# Substitutions in a minibinder against a Nocardioides FAS1 domain-containing protein

A surface of small and aliphatic side chains, interspersed with charges, poses a twofold problem: a binder must cover the nonpolar patches closely while satisfying the polar groups between them. The site studied here, on a FAS1 domain-containing protein from Nocardioides, was such a surface, mostly helical and rich in alanine and leucine. All structures and outcomes below are model predictions, and none has been checked by experiment.

Target, possibly one domain of the full protein: MLKRHLAGPVAGALVAAALATAPIAPANAQRAAGTDSLAALLAADGQKLDKNWKDFDIIEAAVLTVAGAKPETPLLALTNGKKRLTAFAPTDAAFRKLVADLTGTAPKSEKATVDAILATYDVDTIESVLLYHVVAGATLNSTKVVAAAKKKQKITMANGATIRVKLKKGKVVLVDKDRNDRDARAIPKLLDLNKGNRQIGHGIDRVLRPLDL

Starting binder, 74 residues: DLELELMRKFAQLVLEEMKKTSSDSDISEYIALYFAFVEAMLQAKNDEEAEKIYETGVKALEEMVEALKEKEKQ

The two are predicted to dock like this:
């Protein structure tokens, strides 16, 4: 299903028009090279028609939900391109698999998936899970992640917990300390999202679970 | 502080509109608008600019709601 192919041009046109009338023109989003936020990439998705970004609607909805309840959340660092950050972002499919594992039934839509997450977890838990996917203060492009994986290094995540990275058949695997049979794998096609900037994203095929789940 | 409060208010407005639709594509549009709003708010240099960005964001959300309703009629 190509559920975002028509929405992208419409969203882009509406957003551009709104920002063009603001006192701070959208041209300010063309700040110095290397400071485009990961959130700015997500906002530009409909204008670029990059189908890979449409696969991240559920994590975006989760961030929005936390921000609406907790405006001081560290997750909003994703909107500040001056801050170094690496996100291991689960795809919409990864979230659907999480919900299917938890409830026994695979949701049929992104909305159903979001609704199930919100019915299962409170906002603080959602925030902690999302922060477990973020490395604050570091820009880990795919080359650096592969190097860390060759050494089976632990990485401290923004929620304070760790993951270990390793290689398996040439692919980067992210190991949750508490869930050794549900390793997440980086998706090669979705590596180095926002390349060239202080904030980098890597798509992963499973949701990482912290201890508090 | 004003920027943070206005960002919270706008997030709540967007979330309310997202609850009203069952369309995944509409949800994608609302998410894109939210992050574009936050990016603009990060550029605000003072409370006056933050308030103007918020007013612009609210107007953009209203226009998006109308545009998406017209799309559903087609």

The binder engaged the site mainly through its first two helices. Its Leu15, Met18 and Tyr34 gathered around target Leu64, while its Ile31 and Phe35 lay against target Glu60 and nearby residues. Each design was made from the current lead, initially the starting binder, and compared with it. All substitutions were in the binder.

## 1. Alanine 36 to asparagine

Changing alanine 36 to asparagine in helix 2 was predicted to diminish binding. Ala36 had only grazed target Val15, Leu19 and Ala43. Asn36 pressed against Leu19 and Ala43, and the pose shifted. These nonpolar side chains offer an amide no hydrogen-bond partner, so the closer contact may not have repaid the loss of surrounding water.

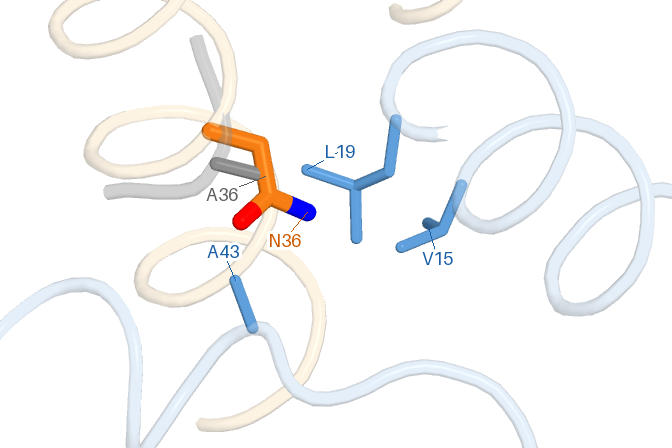
Alanine 36 to asparagine beside target Val15, Leu19 and Ala43, with the old side chain gray, the new one orange and target residues blue. Here and below, any dashes link polar atoms that lie close in one sampled model; the description keeps to bonds found in a majority of the models.

## 2. Aspartate 24 to glycine and serine 25 to proline

With aspartate 24 changed to glycine and serine 25 to proline, the design was predicted to bind far more weakly. Asp24, early in helix 2, had hydrogen-bonded to the backbone of target Glu110 and Lys111, despite the like charge of Glu110. Gly24 kept no stable contact, position 25 had none before or after, and the binder moved. Losing these bonds was a plausible cause, although glycine and proline could also have disturbed the helix.

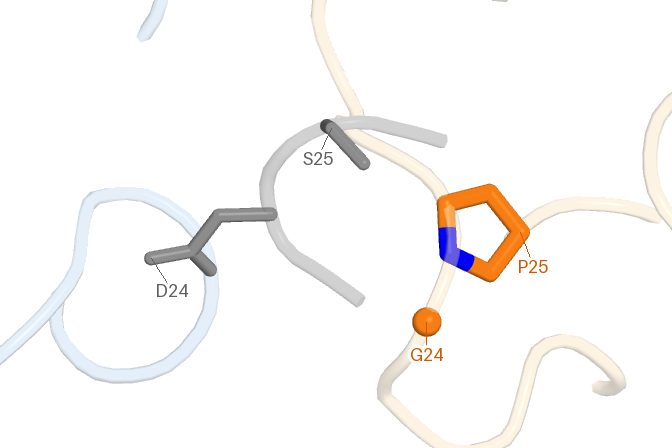
Aspartate 24 to glycine and serine 25 to proline, with the old binder laid onto the new pose and no target residue near enough to draw.

## 3. Aspartate 24 to arginine

Substituting aspartate 24 to arginine sharply diminished predicted binding. No reliable pose emerged, so the contacts of Arg24 were unknown. A positive charge might seem suited to target Glu110, but arginine cannot accept hydrogen bonds from backbone NH groups as a carboxylate can. The result suggested that those bonds mattered more than charge pairing.

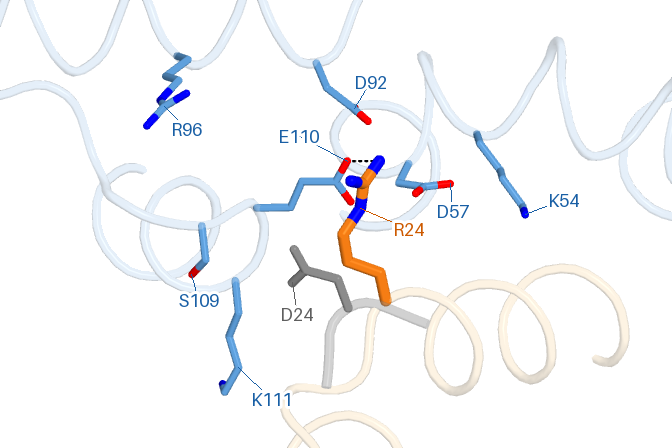
Aspartate 24 to arginine, with target residues including Ser109, Glu110 and Lys111.

## 4. Glutamate 29 to tyrosine and alanine 60 to glutamine

The design combining glutamate 29 to tyrosine with alanine 60 to glutamine was expected to bind much more weakly. Glu29 in helix 2 had brushed target Ala7, whereas Tyr29 made no lasting contact. Position 60 in helix 3 had no stable target contact in either form. The pose shifted, but these sparse contacts did not explain so large a loss.

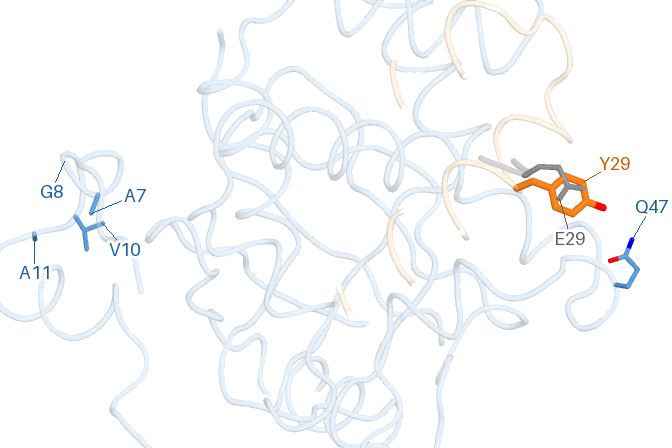
Glutamate 29 to tyrosine near target Ala7, Gly8, Val10 and Ala11.

## 5. Alanine 44 to tyrosine

Changing alanine 44 to tyrosine was predicted to diminish binding greatly. Neither side chain, in the loop after helix 2, touched the target consistently. The contacts therefore offered no explanation, though a bulky ring might have strained the binder's own fold.

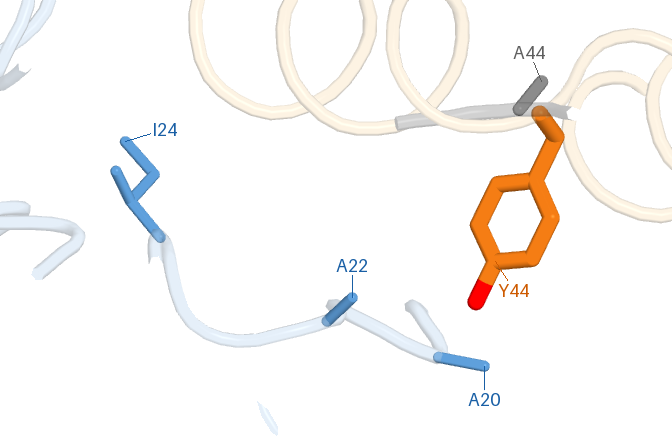
Alanine 44 to tyrosine, with target Ala20, Ala22 and Ile24.

## 6. Aspartate 24 to phenylalanine and glutamate 39 to threonine

Together, aspartate 24 to phenylalanine and glutamate 39 to threonine gave far weaker predicted binding. The binder could not be placed with confidence. The pair removed both the carboxylate that bonded to the target backbone at Glu110 and Lys111 and the one, later in helix 2, that bonded to target Ser37. Either loss could have contributed.

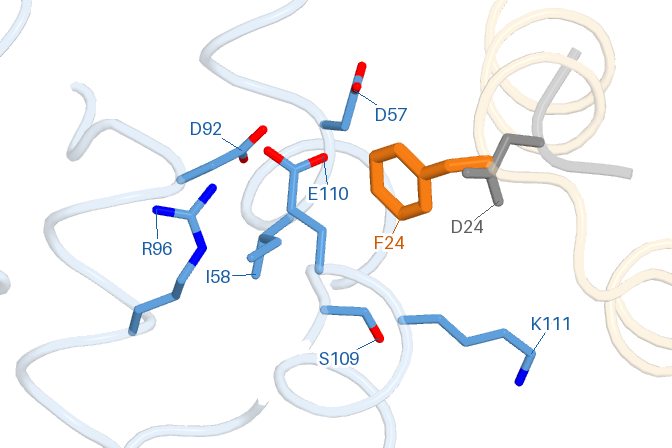
Aspartate 24 to phenylalanine, with target residues including Ser109, Glu110 and Lys111.

## 7. Glutamate 39 to aspartate

After the substitution of glutamate 39 to aspartate, the binder was predicted to bind more weakly. Glu39 had hydrogen-bonded to target Ser37 and rested on Ala40, while Asp39 only skimmed Ala40 and Ala43. The charge was unchanged, so the likely cause was reach, aspartate being shorter by one methylene group.

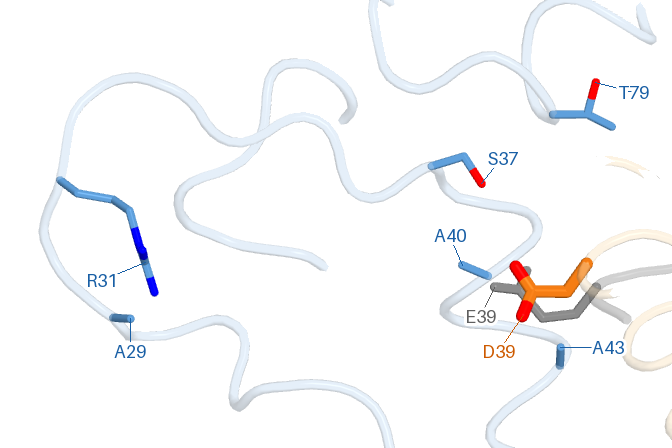
Glutamate 39 to aspartate, with target residues including Ser37, Ala40 and Ala43.

## 8. Alanine 32 to leucine

Changing alanine 32 to leucine markedly diminished computed binding. Ala32 in helix 2 had lightly touched target Ala43. Leu32 made only glancing contact with target Leu6 and Ala43, and the pose changed. The extra bulk may have displaced the helix without finding a pocket to fill.

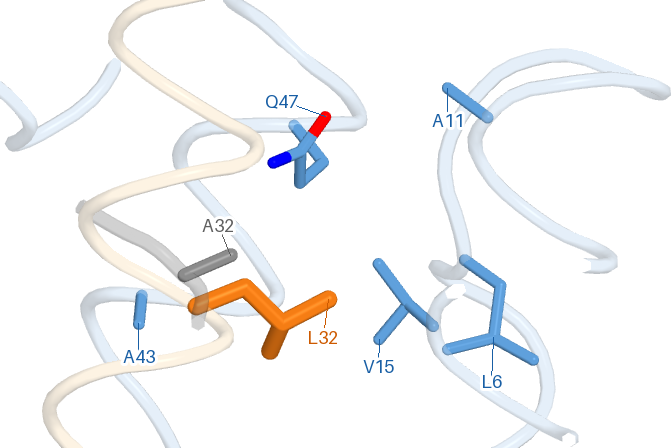
Alanine 32 to leucine, with target Leu6, Ala11, Val15, Ala43 and Gln47.

## 9. Glutamate 39 to tryptophan and glutamine 43 to tryptophan

A design carrying glutamate 39 to tryptophan and glutamine 43 to tryptophan was predicted to bind far more weakly. Its pose was too uncertain to assign contacts. Glu39 had bonded to target Ser37, whereas Gln43 had no persistent partner. Losing that bond or crowding the end of helix 2 with large rings could each have been responsible.

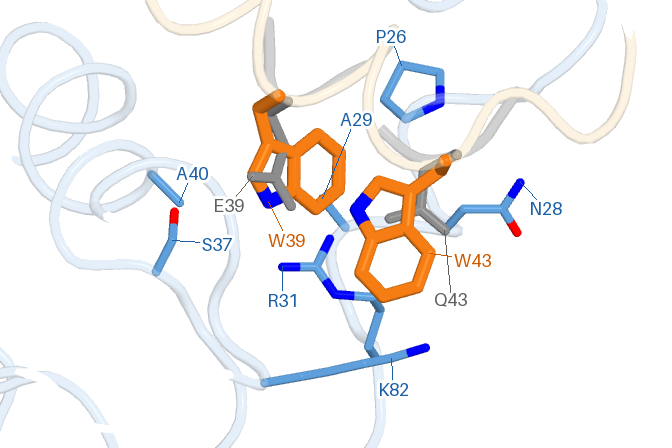
Glutamate 39 to tryptophan and glutamine 43 to tryptophan, laid onto the earlier design's pose, with target residues including Arg31, Ser37 and Ala40.

## 10. Glutamate 29 to lysine

The substitution of glutamate 29 to lysine was predicted to diminish binding. The faint contact with target Ala7 disappeared and the binder shifted. So small a contact explained little, and the charge reversal may have acted at longer range or within the binder.

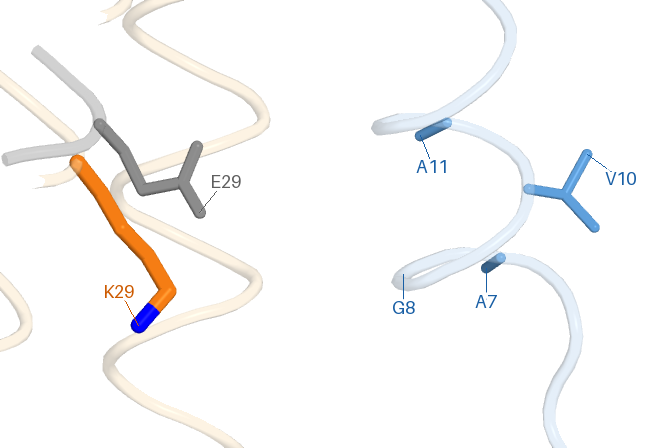
Glutamate 29 to lysine beside target Ala7, Gly8, Val10 and Ala11.

## 11. Leucine 42 to glutamine

Changing leucine 42 to glutamine left predicted binding essentially unchanged. Leu42, near the end of helix 2, had lain against target Thr79 and Asn80. Gln42 retained that packing and added a hydrogen bond to Thr79. This polar edge evidently tolerated an amide, with the new bond perhaps just offsetting the cost of shedding water. The starting binder remained the current lead.

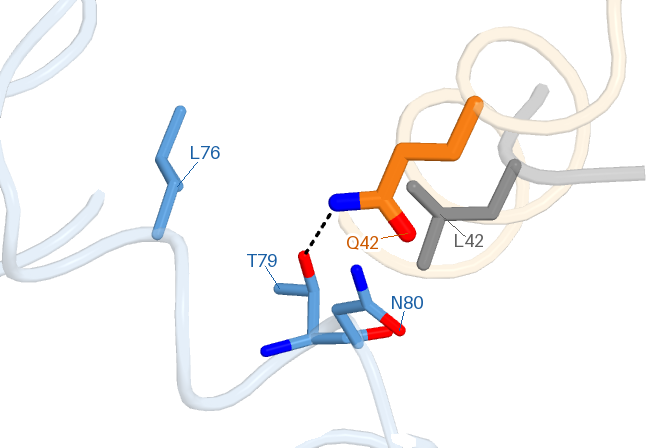
Leucine 42 to glutamine, with target Leu76, Thr79 and Asn80.

## 12. Phenylalanine 35 to tyrosine and leucine 42 to asparagine

With phenylalanine 35 changed to tyrosine and leucine 42 to asparagine, the design was predicted to bind more tightly. Phe35 had sat against target Ala39, Ala43, Glu60 and Val63. Tyr35 kept most of this packing, exchanged Ala43 for Thr79 and hydrogen-bonded to the backbone of Glu60. Asn42 traded the leucine's packing for hydrogen bonds to the backbone and side chain of target Thr79.

Both new polar groups thus found partners, which probably helped, but their contributions could not be separated. This design became the current lead, and both substitutions were carried forward.

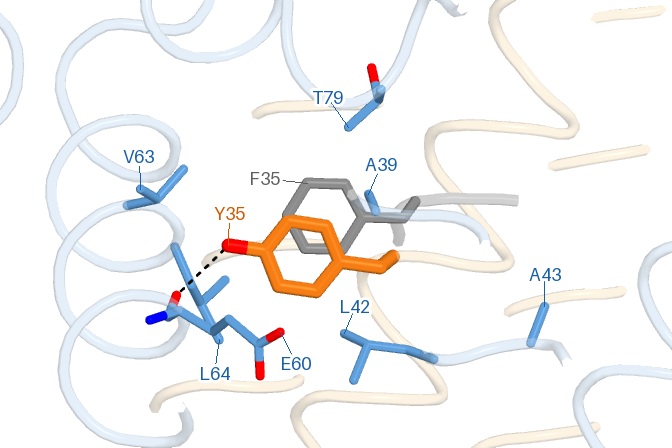
Phenylalanine 35 to tyrosine, with target residues including Ala39, Glu60, Val63 and Thr79.

## 13. Glutamate 29 to lysine and tyrosine 34 to asparagine

Pairing glutamate 29 to lysine with tyrosine 34 to asparagine was predicted to diminish binding severely. No dependable pose was obtained. In the current lead, Glu29 had rested on target Ala7 and Tyr34 on target Leu64, which a short amide would probably cover poorly. Lys29 had already been unfavorable in the starting binder, so the loss could not be assigned to Asn34 alone.

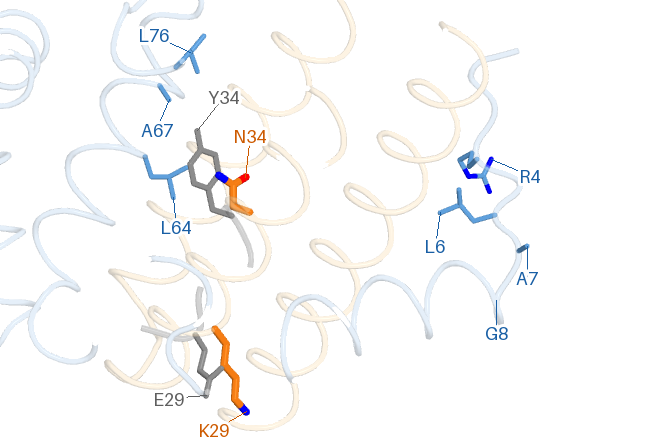
Glutamate 29 to lysine and tyrosine 34 to asparagine, with target residues including Ala7, Leu64 and Ala67.

## 14. Isoleucine 31 to valine

Changing isoleucine 31 to valine gave a design expected to bind much more weakly. Ile31 in helix 2 had spanned target Asp57, Glu60 and Ala61. Val31 no longer reached Asp57, and binder Gln12 also lost its packing against target Gly68. That one missing carbon had such an effect suggested a close fit that helped seat the whole binder.

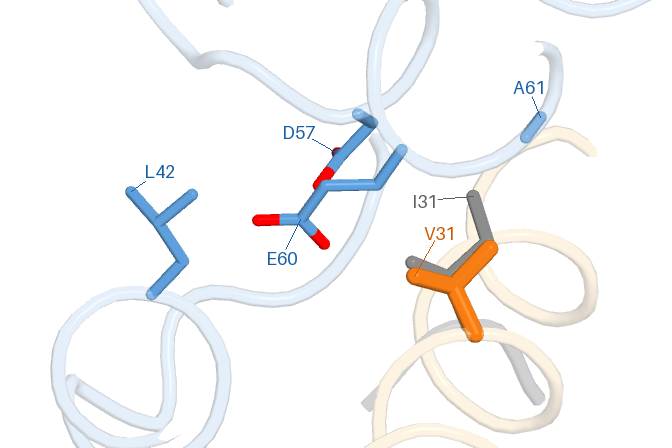
Isoleucine 31 to valine, with target Leu42, Asp57, Glu60 and Ala61.

## 15. Lysine 19 to aspartate and tyrosine 35 to valine

The combination of lysine 19 to aspartate and tyrosine 35 to valine diminished predicted binding. Position 19 in helix 1 only grazed target Lys111 with either charge. Val35 touched target Ala39 and Ala40 but lacked the tyrosine's contacts with Glu60, Val63 and Thr79, including the backbone hydrogen bond. New packing of binder Val14 on target Leu64 and binder Glu39 on target Thr79 apparently did not compensate. Removal of the ring was the likelier cause, though it was not tested alone.

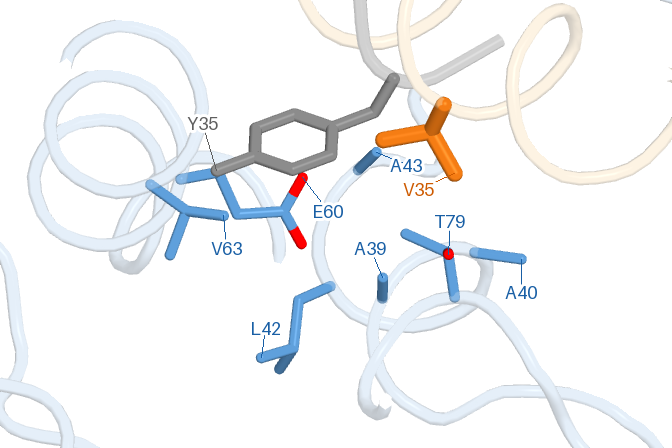
Tyrosine 35 to valine, with target residues including Ala39, Ala40, Glu60 and Val63.

## 16. Leucine 15 to valine and tyrosine 35 to phenylalanine

When leucine 15 was changed to valine and tyrosine 35 to phenylalanine, the binder was predicted to bind far more weakly. Val15 in helix 1 kept target Leu64 but lost Thr65. Phe35 packed against target Ala39, Leu42, Ala43, Glu60 and Val63, without the backbone hydrogen bond or the Thr79 contact.

The pose shifted: binder Val14, Glu39 and Asn42 gained packing, while binder Leu4 and Leu68 left target Pro71 and Leu6, respectively. The shorter side chain and the missing hydroxyl may both have contributed.

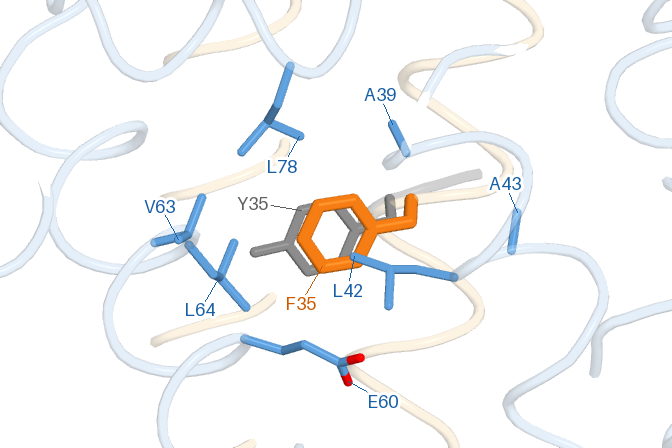
Tyrosine 35 to phenylalanine, with target residues including Ala39, Leu42, Ala43, Glu60 and Val63.

## 17. Arginine 8 to serine

Changing arginine 8 to serine was predicted to boost binding. Arg8 in helix 1 had leaned on target Pro71. Ser8 kept that contact and hydrogen-bonded to the backbone of target Gly68. As the pose adjusted, binder Tyr35 gained a bond to the backbone of target Leu64, although binder Leu4 and Leu68 lost their packing on target Pro71 and Leu6. A small hydroxyl side chain probably suited the exposed backbone at this helix end better than a long, flexible cation. The substitution was retained in the current lead.

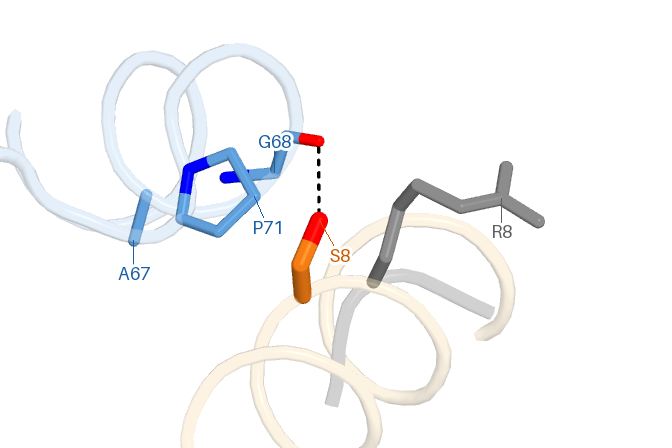
Arginine 8 to serine, with target Ala67, Gly68 and Pro71.

## The resulting binder

The best design overall carried arginine 8 to serine, phenylalanine 35 to tyrosine and leucine 42 to asparagine. It was predicted to bind far more tightly than the starting binder, and its interface was modelled with confidence.

Final sequence: DLELELMSKFAQLVLEEMKKTSSDSDISEYIALYYAFVEAMNQAKNDEEAEKIYETGVKALEEMVEALKEKEKQ

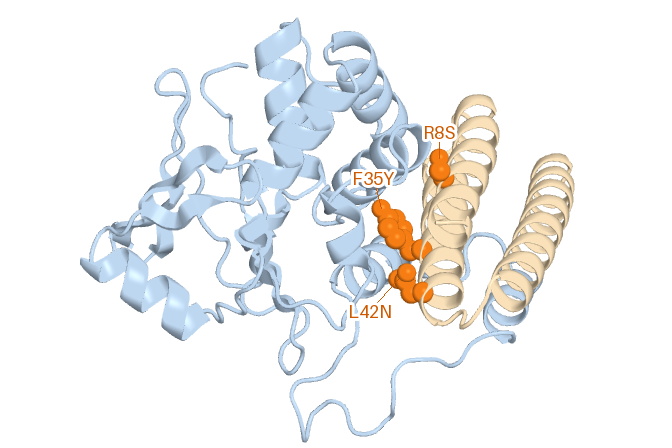
The final complex, with the target pale blue, the binder pale orange and side chains that differ from the start as orange spheres.

## What the target asked of a binder

The predictions favored a closely fitted nonpolar center. Binder Leu15, Met18 and Tyr34 covered target Leu64, and position 31 needed the reach of isoleucine toward target Asp57. The best design had tyrosine at position 35, combining ring packing with hydrogen bonds to the target backbone at Glu60 and Leu64.

Around this center, the predictions favored polar side chains able to bond to the target's backbone: serine at binder position 8 and glutamine at 12 for target Gly68, aspartate at 24 for Glu110 and Lys111, and asparagine at 42 for Thr79. Binder Ser28 also bonded to target Gly46 and Asp57. Of these, only Ser8 and Asp24 were examined through single substitutions, and the benefit of Asn42 was seen only alongside Tyr35.

The predictions argued against replacing Asp24, shortening Ile31 or Glu39, reversing the charge of Glu29, adding bulk at Ala32 or Ala44, and placing an unpartnered amide at position 36 against the target's nonpolar side chains.